The target was the minimal CRISPR polymerase domain-containing protein of Nocardioides marmoriginsengisoli, or one domain of it: MTMPDRQGWVAIADGDEVGALLDTFATVNDLDGLVRTSRQIDSDREHLSRWFIDLGATVALTVADTVIASGGGEPPGAAQYPSFDPTWSVGVGVDIAGARAALAVAKALGRNRVIDGRRWQVD

The starting binder was a 117-residue nanobody: QVQLVESGGGLVQAGDSLRLSCAASGRTSGLLVMGWFRQAPGKERERVASIVLSVGLTDYADSVKGRFTISRDNAKRTLYLQMNTLKPEDTAVYYCAANEYGDYDYWGQGTQVTVSS

Predicted complex (target, then binder):
Amino acid sequence: MTMPDRQGWVAIADGDEVGALLDTFATVNDLDGLVRTSRQIDSDREHLSRWFIDLGATVALTVADTVIASGGGEPPGAAQYPSFDPTWSVGVGVDIAGARAALAVAKALGRNRVIDGRRWQVD
Amino acid sequence: QVQLVESGGGLVQAGDSLRLSCAASGRTSGLLVMGWFRQAPGKERERVASIVLSVGLTDYADSVKGRFTISRDNAKRTLYLQMNTLKPEDTAVYYCAANEYGDYDYWGQGTQVTVSS
Repeated sequence: MTMPDRQGWVAIADGDEVGALLDTFATVNDLDGLVRTSRQIDSDREHLSRWFIDLGATVALTVADTVIASGGGEPPGAAQYPSFDPTWSVGVGVDIAGARAALAVAKALGRNRVIDGRRWQVD
Repeated sequence: QVQLVESGGGLVQAGDSLRLSCAASGRTSGLLVMGWFRQAPGKERERVASIVLSVGLTDYADSVKGRFTISRDNAKRTLYLQMNTLKPEDTAVYYCAANEYGDYDYWGQGTQVTVSS
């Protein structure tokens, strides 16, 4: 039993350790740092969303430090993704569940990377 | 749910080898990645090595590449870290960790590795 070759893709992109970074500012009552960092994360999320749209993908969700996109054909390669600070990790799958698993792997392998779980073959 | 128990730590001299083991028990079928972390006194905990359980893909911190090897024995539900050419800067408490979804959610109690010069 084989999966169809022509399935589309789902990508889930998530900002790396954003909650911890924001908590650091909150712990020391650094409001300027908190606002500045929150705005940078918002800007990076909007940049990534536009980037997906420009590639012809559909952006299904944008919240806080997360973007979910889908498309047909081949997903973008890791080197094509924009670079941000803080960095982002991306999981790619044939559906949301697969993308979530791949994202978990990206984070567990050290973050700042794209993992395409569609290329894992299990016989 | 999942319990992780490390063993194999000890006091060794620089240049020696040491093999750490991590026995996993409980509901392990949902685990995606396992790894080894270490924490030296006064320092942040750092990831040393990780392995993706389904396909065996590994990743290593730069400081240990070429010296350390992560491996697993799924039949025994055991994760290993072979540490060769140990240096004093490898001195730390070493933790086994596992992830199911999100970040690493399951942690062992740690095993001390001390490398004397």

The site centered on a target helix whose Ala101, Ala104, Val105, Ala108 and Leu109 formed a nonpolar strip, with Arg100, Arg111, Arg113 and Trp120 nearby. The binder's Leu32, Val33, Val52, Tyr101 and Tyr104 covered the strip, and its Val55 rested on target Trp120. Binder Ser50 and Tyr104 hydrogen-bonded to the backbone of target Ala108, and binder Arg47 to that of Leu109. Binder Asp59 and Asp103 formed salt bridges with target Arg113 and Arg111, respectively.

All structures and shifts in binding described here were computed, and none was checked by experiment. Numbering is sequential along each chain and follows no antibody scheme. Each candidate was made by changing the best binder so far, called the parent.

## Candidate 1

L32V+S50A+Y104W was predicted to be harmful. In the parent, Leu32 touched target Ala101, while Ser50 and Tyr104 hydrogen-bonded to the backbone of target Ala108. The changes shortened the leucine and removed both hydroxyls, which may have loosened the hold on the helix. The candidate could not be placed reliably, so its contacts were unknown.

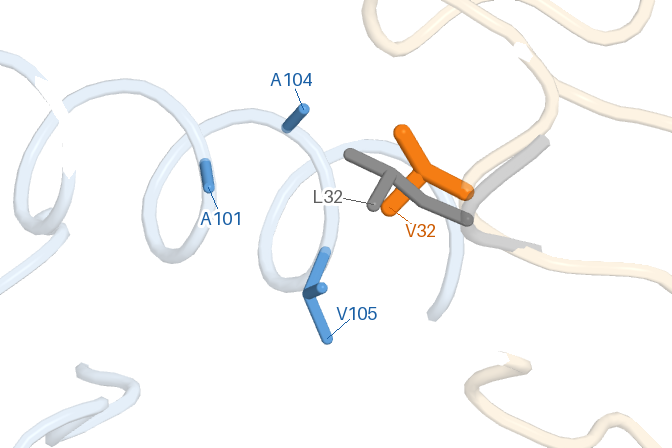
L32V is shown near target Ala101, Ala104 and Val105, with the old side chain gray, the new one orange and target residues blue. Only one of the repeated predictions is pictured each time, with dashes for its possible hydrogen bonds; a bond that most other predictions lack is treated as absent in the text.

## Candidate 2

Predicted binding was reduced by L31I+N99D+Y104W. The parent's Leu31 had no lasting target contact, its Asn99 grazed target Ala104 and Ala108, and its Tyr104 lay against Ala108. No dependable binding geometry emerged. A charge beside nonpolar alanines could have been costly, as could losing the tyrosine hydroxyl.

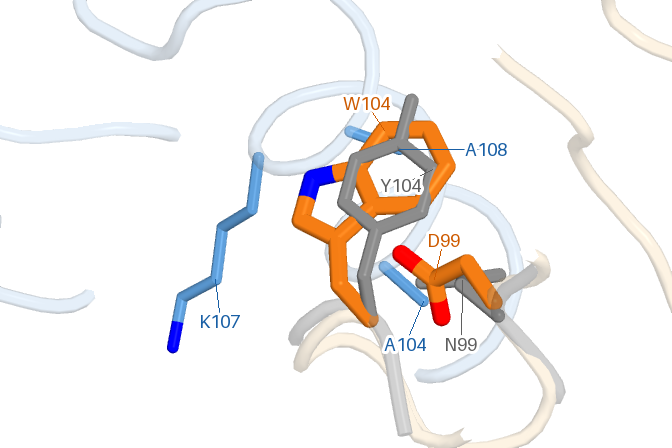
N99D and Y104W are overlaid on the parent's pose beside target Ala104, Lys107 and Ala108.

## Candidate 3

V55D+G102N was predicted to stabilize the complex, and this candidate became the parent. In CDR2, Asp55 replaced valine's nonpolar contact with target Trp120 with a hydrogen bond. Tryptophan is largely hydrophobic, but its ring NH is a good partner for a carboxylate. In CDR3, Gly102 had brushed target Ala104, whereas Asn102 made no steady contact.

Elsewhere, binder Ser54 settled against target Trp120 and binder Leu57 against target Leu109, while binder Ser50 lost its hydrogen bond. The contacts suggested Asp55 as the likelier contributor, but the changes were not tested separately.

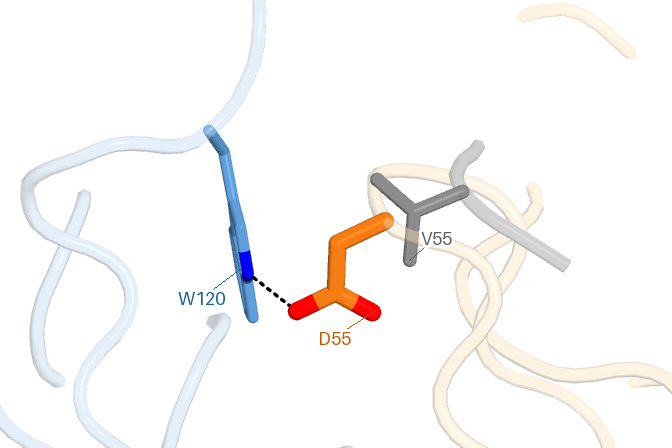
V55D is shown beside target Trp120.

## Candidate 4

V33I+S50G+S54P was predicted to be severely damaging. The parent's Val33 sat against target Val105 and Ala108, its Ser50 lightly touched Ala108 and Leu109, and its Ser54 hydrogen-bonded to Trp120. The candidate's position on the target was uncertain. Isoleucine may have crowded the helix, or glycine and proline may have reshaped CDR2, since one frees the backbone and the other restricts it.

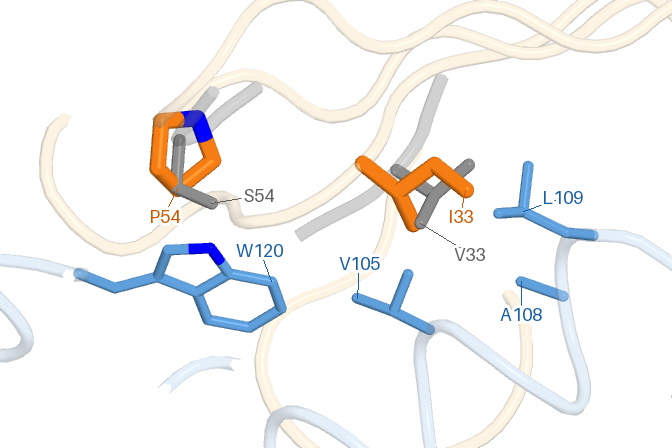
V33I and S54P are shown with target Val105, Ala108, Leu109 and Trp120.

## Candidate 5

With D103K+Y104A, predicted binding was greatly reduced. Binder Asp103 had paired with target Arg111, so lysine would put like charges together. Alanine at binder position 104 removed both the ring and the hydroxyl that had engaged target Ala108. Either could have mattered, but there was no trustworthy model of the new complex.

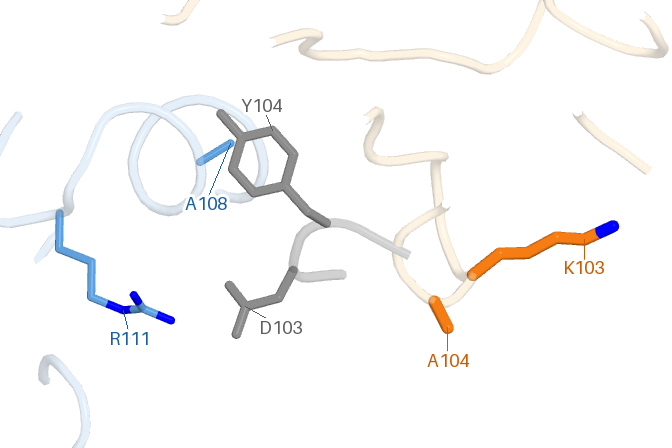
Y104A and D103K are overlaid on the parent's pose near target Ala108 and Arg111.

## Candidate 6

Y101N was predicted to be neutral, and the parent was kept. Binder Tyr101 had leaned on target Arg100 and Ala101, while the smaller asparagine only skimmed target Ala104. The ring's contacts apparently contributed little, a reminder that a residue can touch the target without being essential.

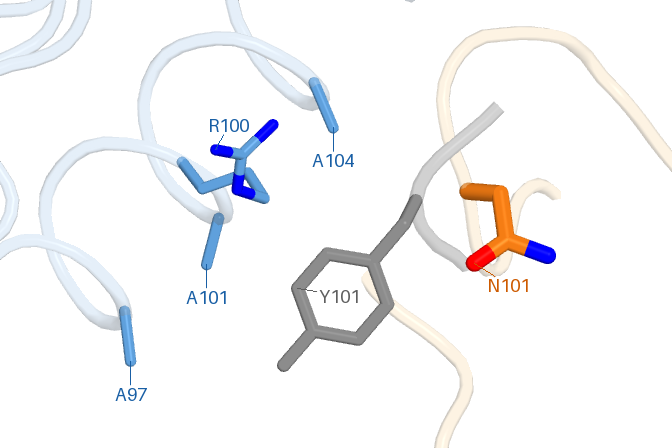
Y101N is shown with target Ala97, Arg100, Ala101 and Ala104.

## Candidate 7

S54V left predicted binding essentially unchanged and was not carried forward. Valine stayed against target Trp120 but could not make serine's hydrogen bond. Binder Asn99 gained a hydrogen bond to the backbone of target Ala104, while binder Leu57 and Tyr101 lost their packing against target Leu109 and Ala101. These gains and losses may have balanced.

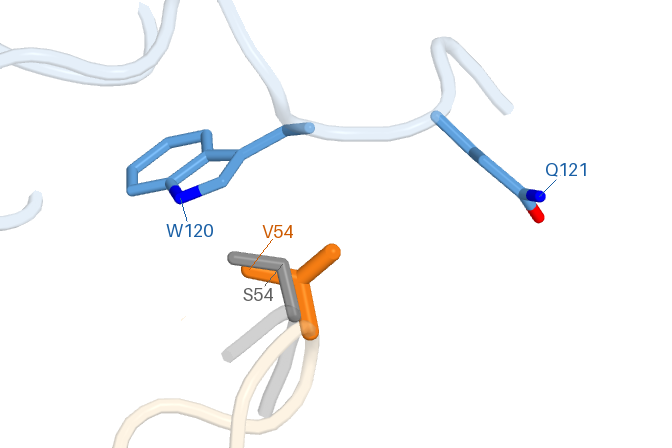
S54V is shown beside target Trp120 and Gln121.

## Candidate 8

D55V+L57P was predicted to destabilize the complex strongly. The changes removed the carboxylate that bonded to target Trp120 and the leucine that met target Leu109. Proline might also have distorted CDR2, although no reliable bound arrangement was available to show this.

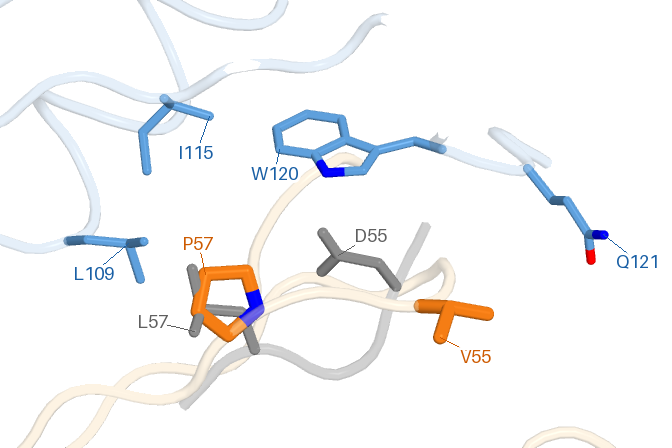
D55V and L57P are shown with target Leu109, Ile115, Trp120 and Gln121.

## Candidate 9

The single change L32P was predicted to be deleterious. In CDR1, Leu32 had covered target Ala101 and Val105, whereas proline scarcely reached Val105. Binder Arg47, Val52 and Ser54 also lost their packing against target Leu109, Val105 and Trp120, respectively, although binder Asn99 gained contact with target Ala108. Such scattered losses suggested that leucine's reach, or its less constrained backbone, helped seat the whole binder.

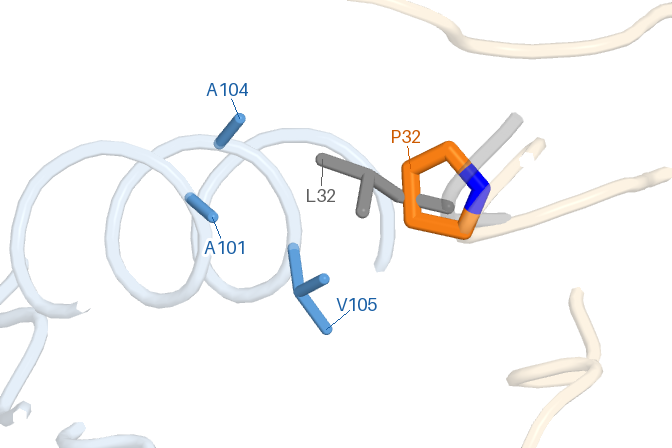
L32P is shown near target Ala101, Ala104 and Val105.

## Candidate 10

D55M+D59Q was predicted to be very harmful. The parent's Asp55 hydrogen-bonded to target Trp120, and its Asp59 lay against target Leu109 while forming a salt bridge with Arg113. Neither replacement was charged, so both polar interactions were plausibly weakened. The candidate found no convincing placement.

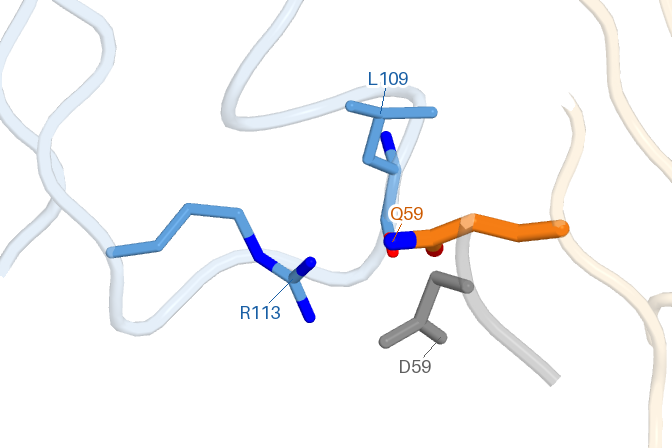
D59Q is shown with target Leu109 and Arg113.

## Candidate 11

On its own, Y104W reduced predicted binding. Tryptophan still rested on target Ala108 but lost tyrosine's hydrogen bond to that residue's backbone, and binder Arg47 lost its packing against target Leu109. An aromatic ring alone therefore seemed insufficient here. This change may also have contributed to the outcomes of candidates 1 and 2.

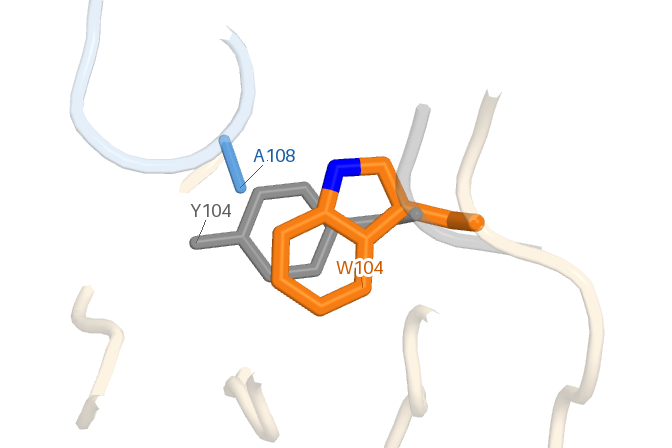
Y104W is shown beside target Ala108.

## Candidate 12

S54A was predicted to be beneficial and gave the new parent. Alanine kept the contact with target Trp120 while giving up serine's hydrogen bond. Binder Asn99 gained packing against target Ala108, and binder Tyr101 lost it against target Ala101.

A hydroxyl must shed water to bond at an interface, so its net benefit can be small. Since valine had been neutral here, a side chain both small and nonpolar may have suited the tryptophan best.

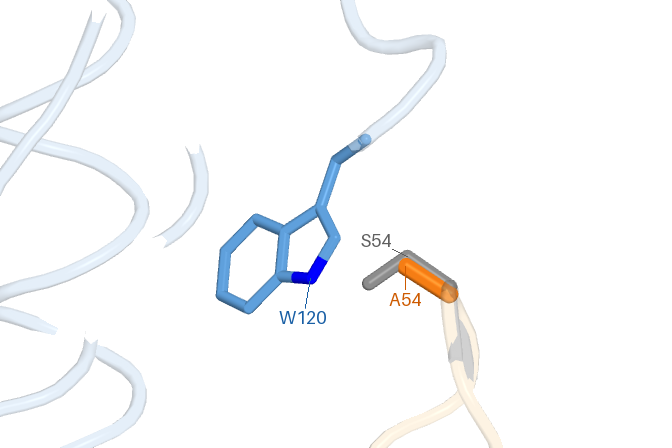
S54A is shown beside target Trp120.

## Candidate 13

Predicted binding was sharply reduced by L32N+V33T+S50T. The parent's Leu32 and Val33 together covered target Ala101, Val105 and Ala108, while its Ser50 made only glancing contact with Ala108 and Leu109. The new complex could not be modelled with confidence. Asparagine and threonine resemble leucine and valine in size, so added polarity against the nonpolar strip was a plausible cause.

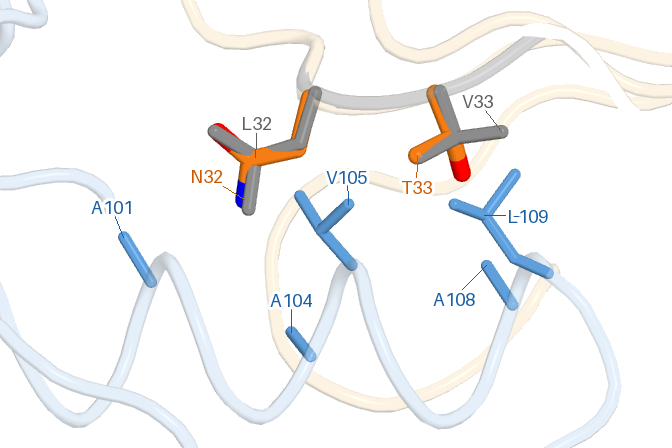
V33T and L32N are overlaid on the parent's pose with target Ala101, Ala104, Val105, Ala108 and Leu109.

## Candidate 14

A54F+D55V+D103E was predicted to be highly deleterious. Binder Phe54 and Val55 both touched target Trp120, but the hydrogen bond from Asp55 was gone, as was binder Asn99's packing against target Ala108. Binder Asp103 had no steady contact in this parent, whereas the longer Glu103 reached target Lys107 and formed a salt bridge with Arg111. Those additions did not rescue the candidate, perhaps because losing Asp55 or enlarging position 54 cost more.

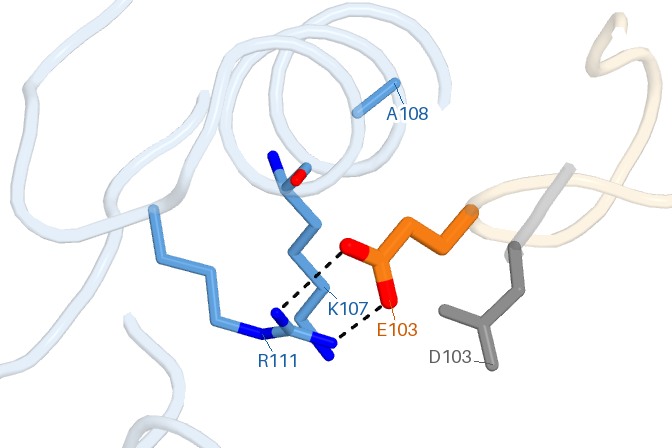
D103E is shown with target Lys107, Ala108 and Arg111.

## Candidate 15

For A54S+L57H, the prediction was a strongly destabilized complex. Binder Ser54 regained its hydrogen bond to target Trp120, but binder Asp55 lost its own. Binder Leu57 had lightly touched target Leu109 and Ile115, and histidine kept only the faint Leu109 contact. Binder Arg47 also lost its packing against that leucine.

Serine had coexisted with the Asp55 bond in an earlier parent, so simple competition for Trp120 was an incomplete explanation. Histidine may have added to the cost of undoing S54A.

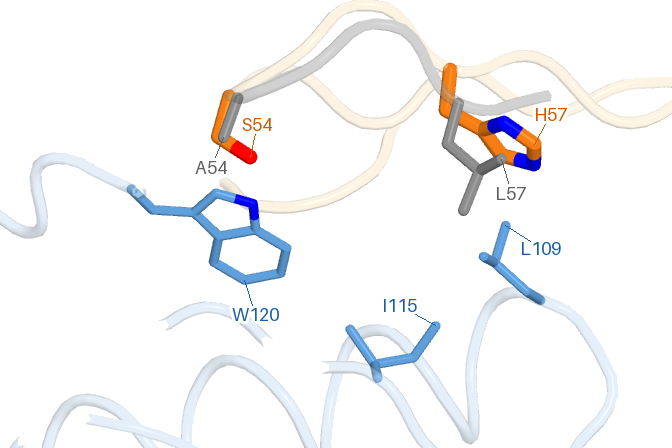
A54S and L57H are shown with target Leu109, Ile115 and Trp120.

## Candidate 16

D55M+E100L+Y104W was predicted to be very damaging. Binder Glu100 had no persistent target contact, but Asp55 and Tyr104 had hydrogen-bonded to target Trp120 and the Ala108 backbone. Replacing both bonding residues offered a reasonable explanation, although the candidate's own contacts remained unresolved.

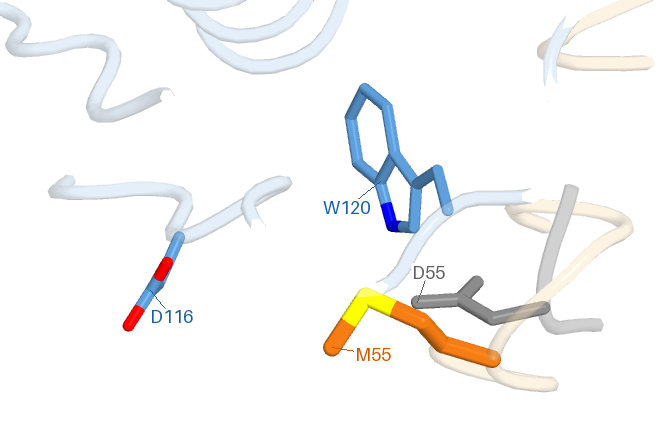
D55M is shown near target Asp116 and Trp120.

## Candidate 17

D55V+N102G greatly reduced predicted binding. Binder Val55 touched target Trp120 without a hydrogen bond, and binder Val52 gained contact with that ring as Ala54 lost it. Binder position 102 stayed peripheral, with asparagine grazing target Lys107 and glycine grazing Ala104 and Lys107. This reversal of candidate 3 again pointed toward Asp55 without isolating it.

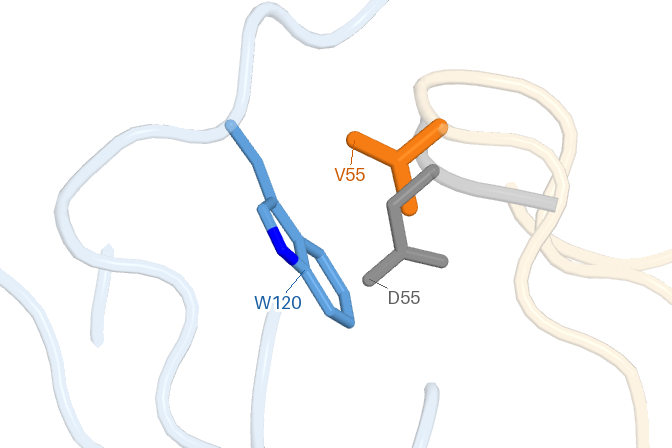
D55V is shown beside target Trp120.

## Candidate 18

L31F+N99M+D105E was predicted to be advantageous and was carried forward. Where binder Asn99 had rested only on target Ala108, Met99 stretched across Ala104, Val105 and Ala108. Its flexible, nonpolar side chain seemed well matched to this face of the helix. Binder Asn102 also gained a hydrogen bond to target Arg100. Binder positions 31 and 105 made no steady target contact before or after, so methionine offered the most direct explanation, though indirect help from the other changes remained possible.

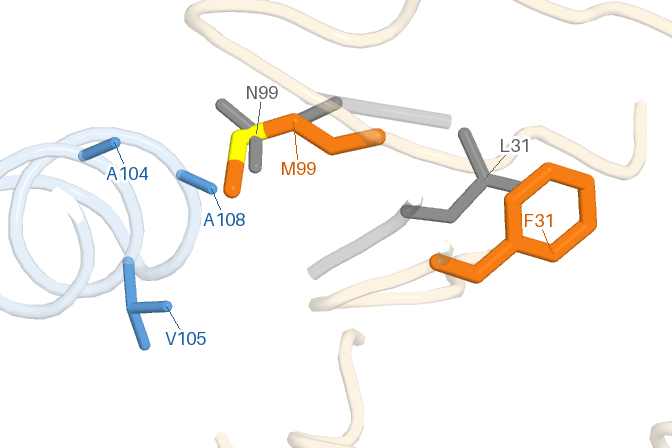
N99M and L31F are shown with target Ala104, Val105 and Ala108.

## What the predictions favored

Candidate 18 was the best design overall, with a confidently modelled interface and predicted binding much improved over the start. It carried L31F+S54A+V55D+N99M+G102N+D105E.

Its sequence was: QVQLVESGGGLVQAGDSLRLSCAASGRTSGFLVMGWFRQAPGKERERVASIVLADGLTDYADSVKGRFTISRDNAKRTLYLQMNTLKPEDTAVYYCAAMEYNDYEYWGQGTQVTVSS

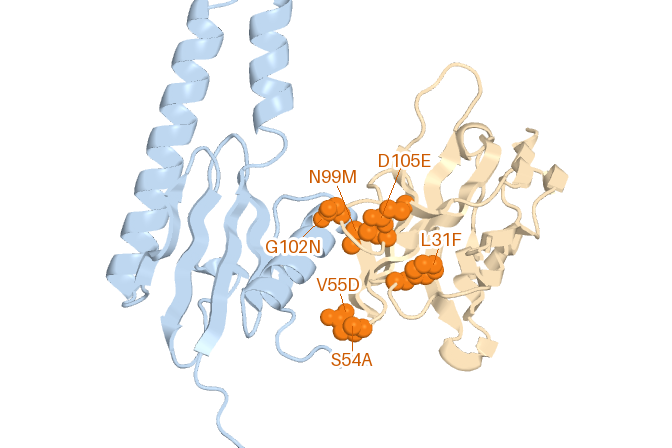
The whole final complex is shown with the target pale blue, the binder pale orange and side chains that differ from the start as orange spheres.

The predictions favored nonpolar cover for the target helix from Ala101 to Leu109, supplied by binder Leu32, Val33, Val52, Leu57 and Met99. Polar anchors surrounded that cover. Binder Tyr104 and Arg47 bonded to the target backbone at Ala108 and Leu109, binder Asp59 paired with target Arg113, and binder Asn102 and the Tyr101 backbone engaged target Arg100. Beside target Trp120, the favored binder pair was a small nonpolar residue at 54 and a hydrogen-bond acceptor, aspartate, at 55.

Single changes supported leucine over proline at binder position 32, alanine over serine at 54 and tyrosine over tryptophan at 104, and suggested that the ring at 101 was dispensable. The other preferences rested on combined changes or on contacts alone. With that caution, the predictions argued against prolines at the CDR1 and CDR2 contacts, polar replacements for the residues covering the helix, removal of the aspartates at 55 and 59, and any replacement for Tyr104 that gave up its bond to the target backbone.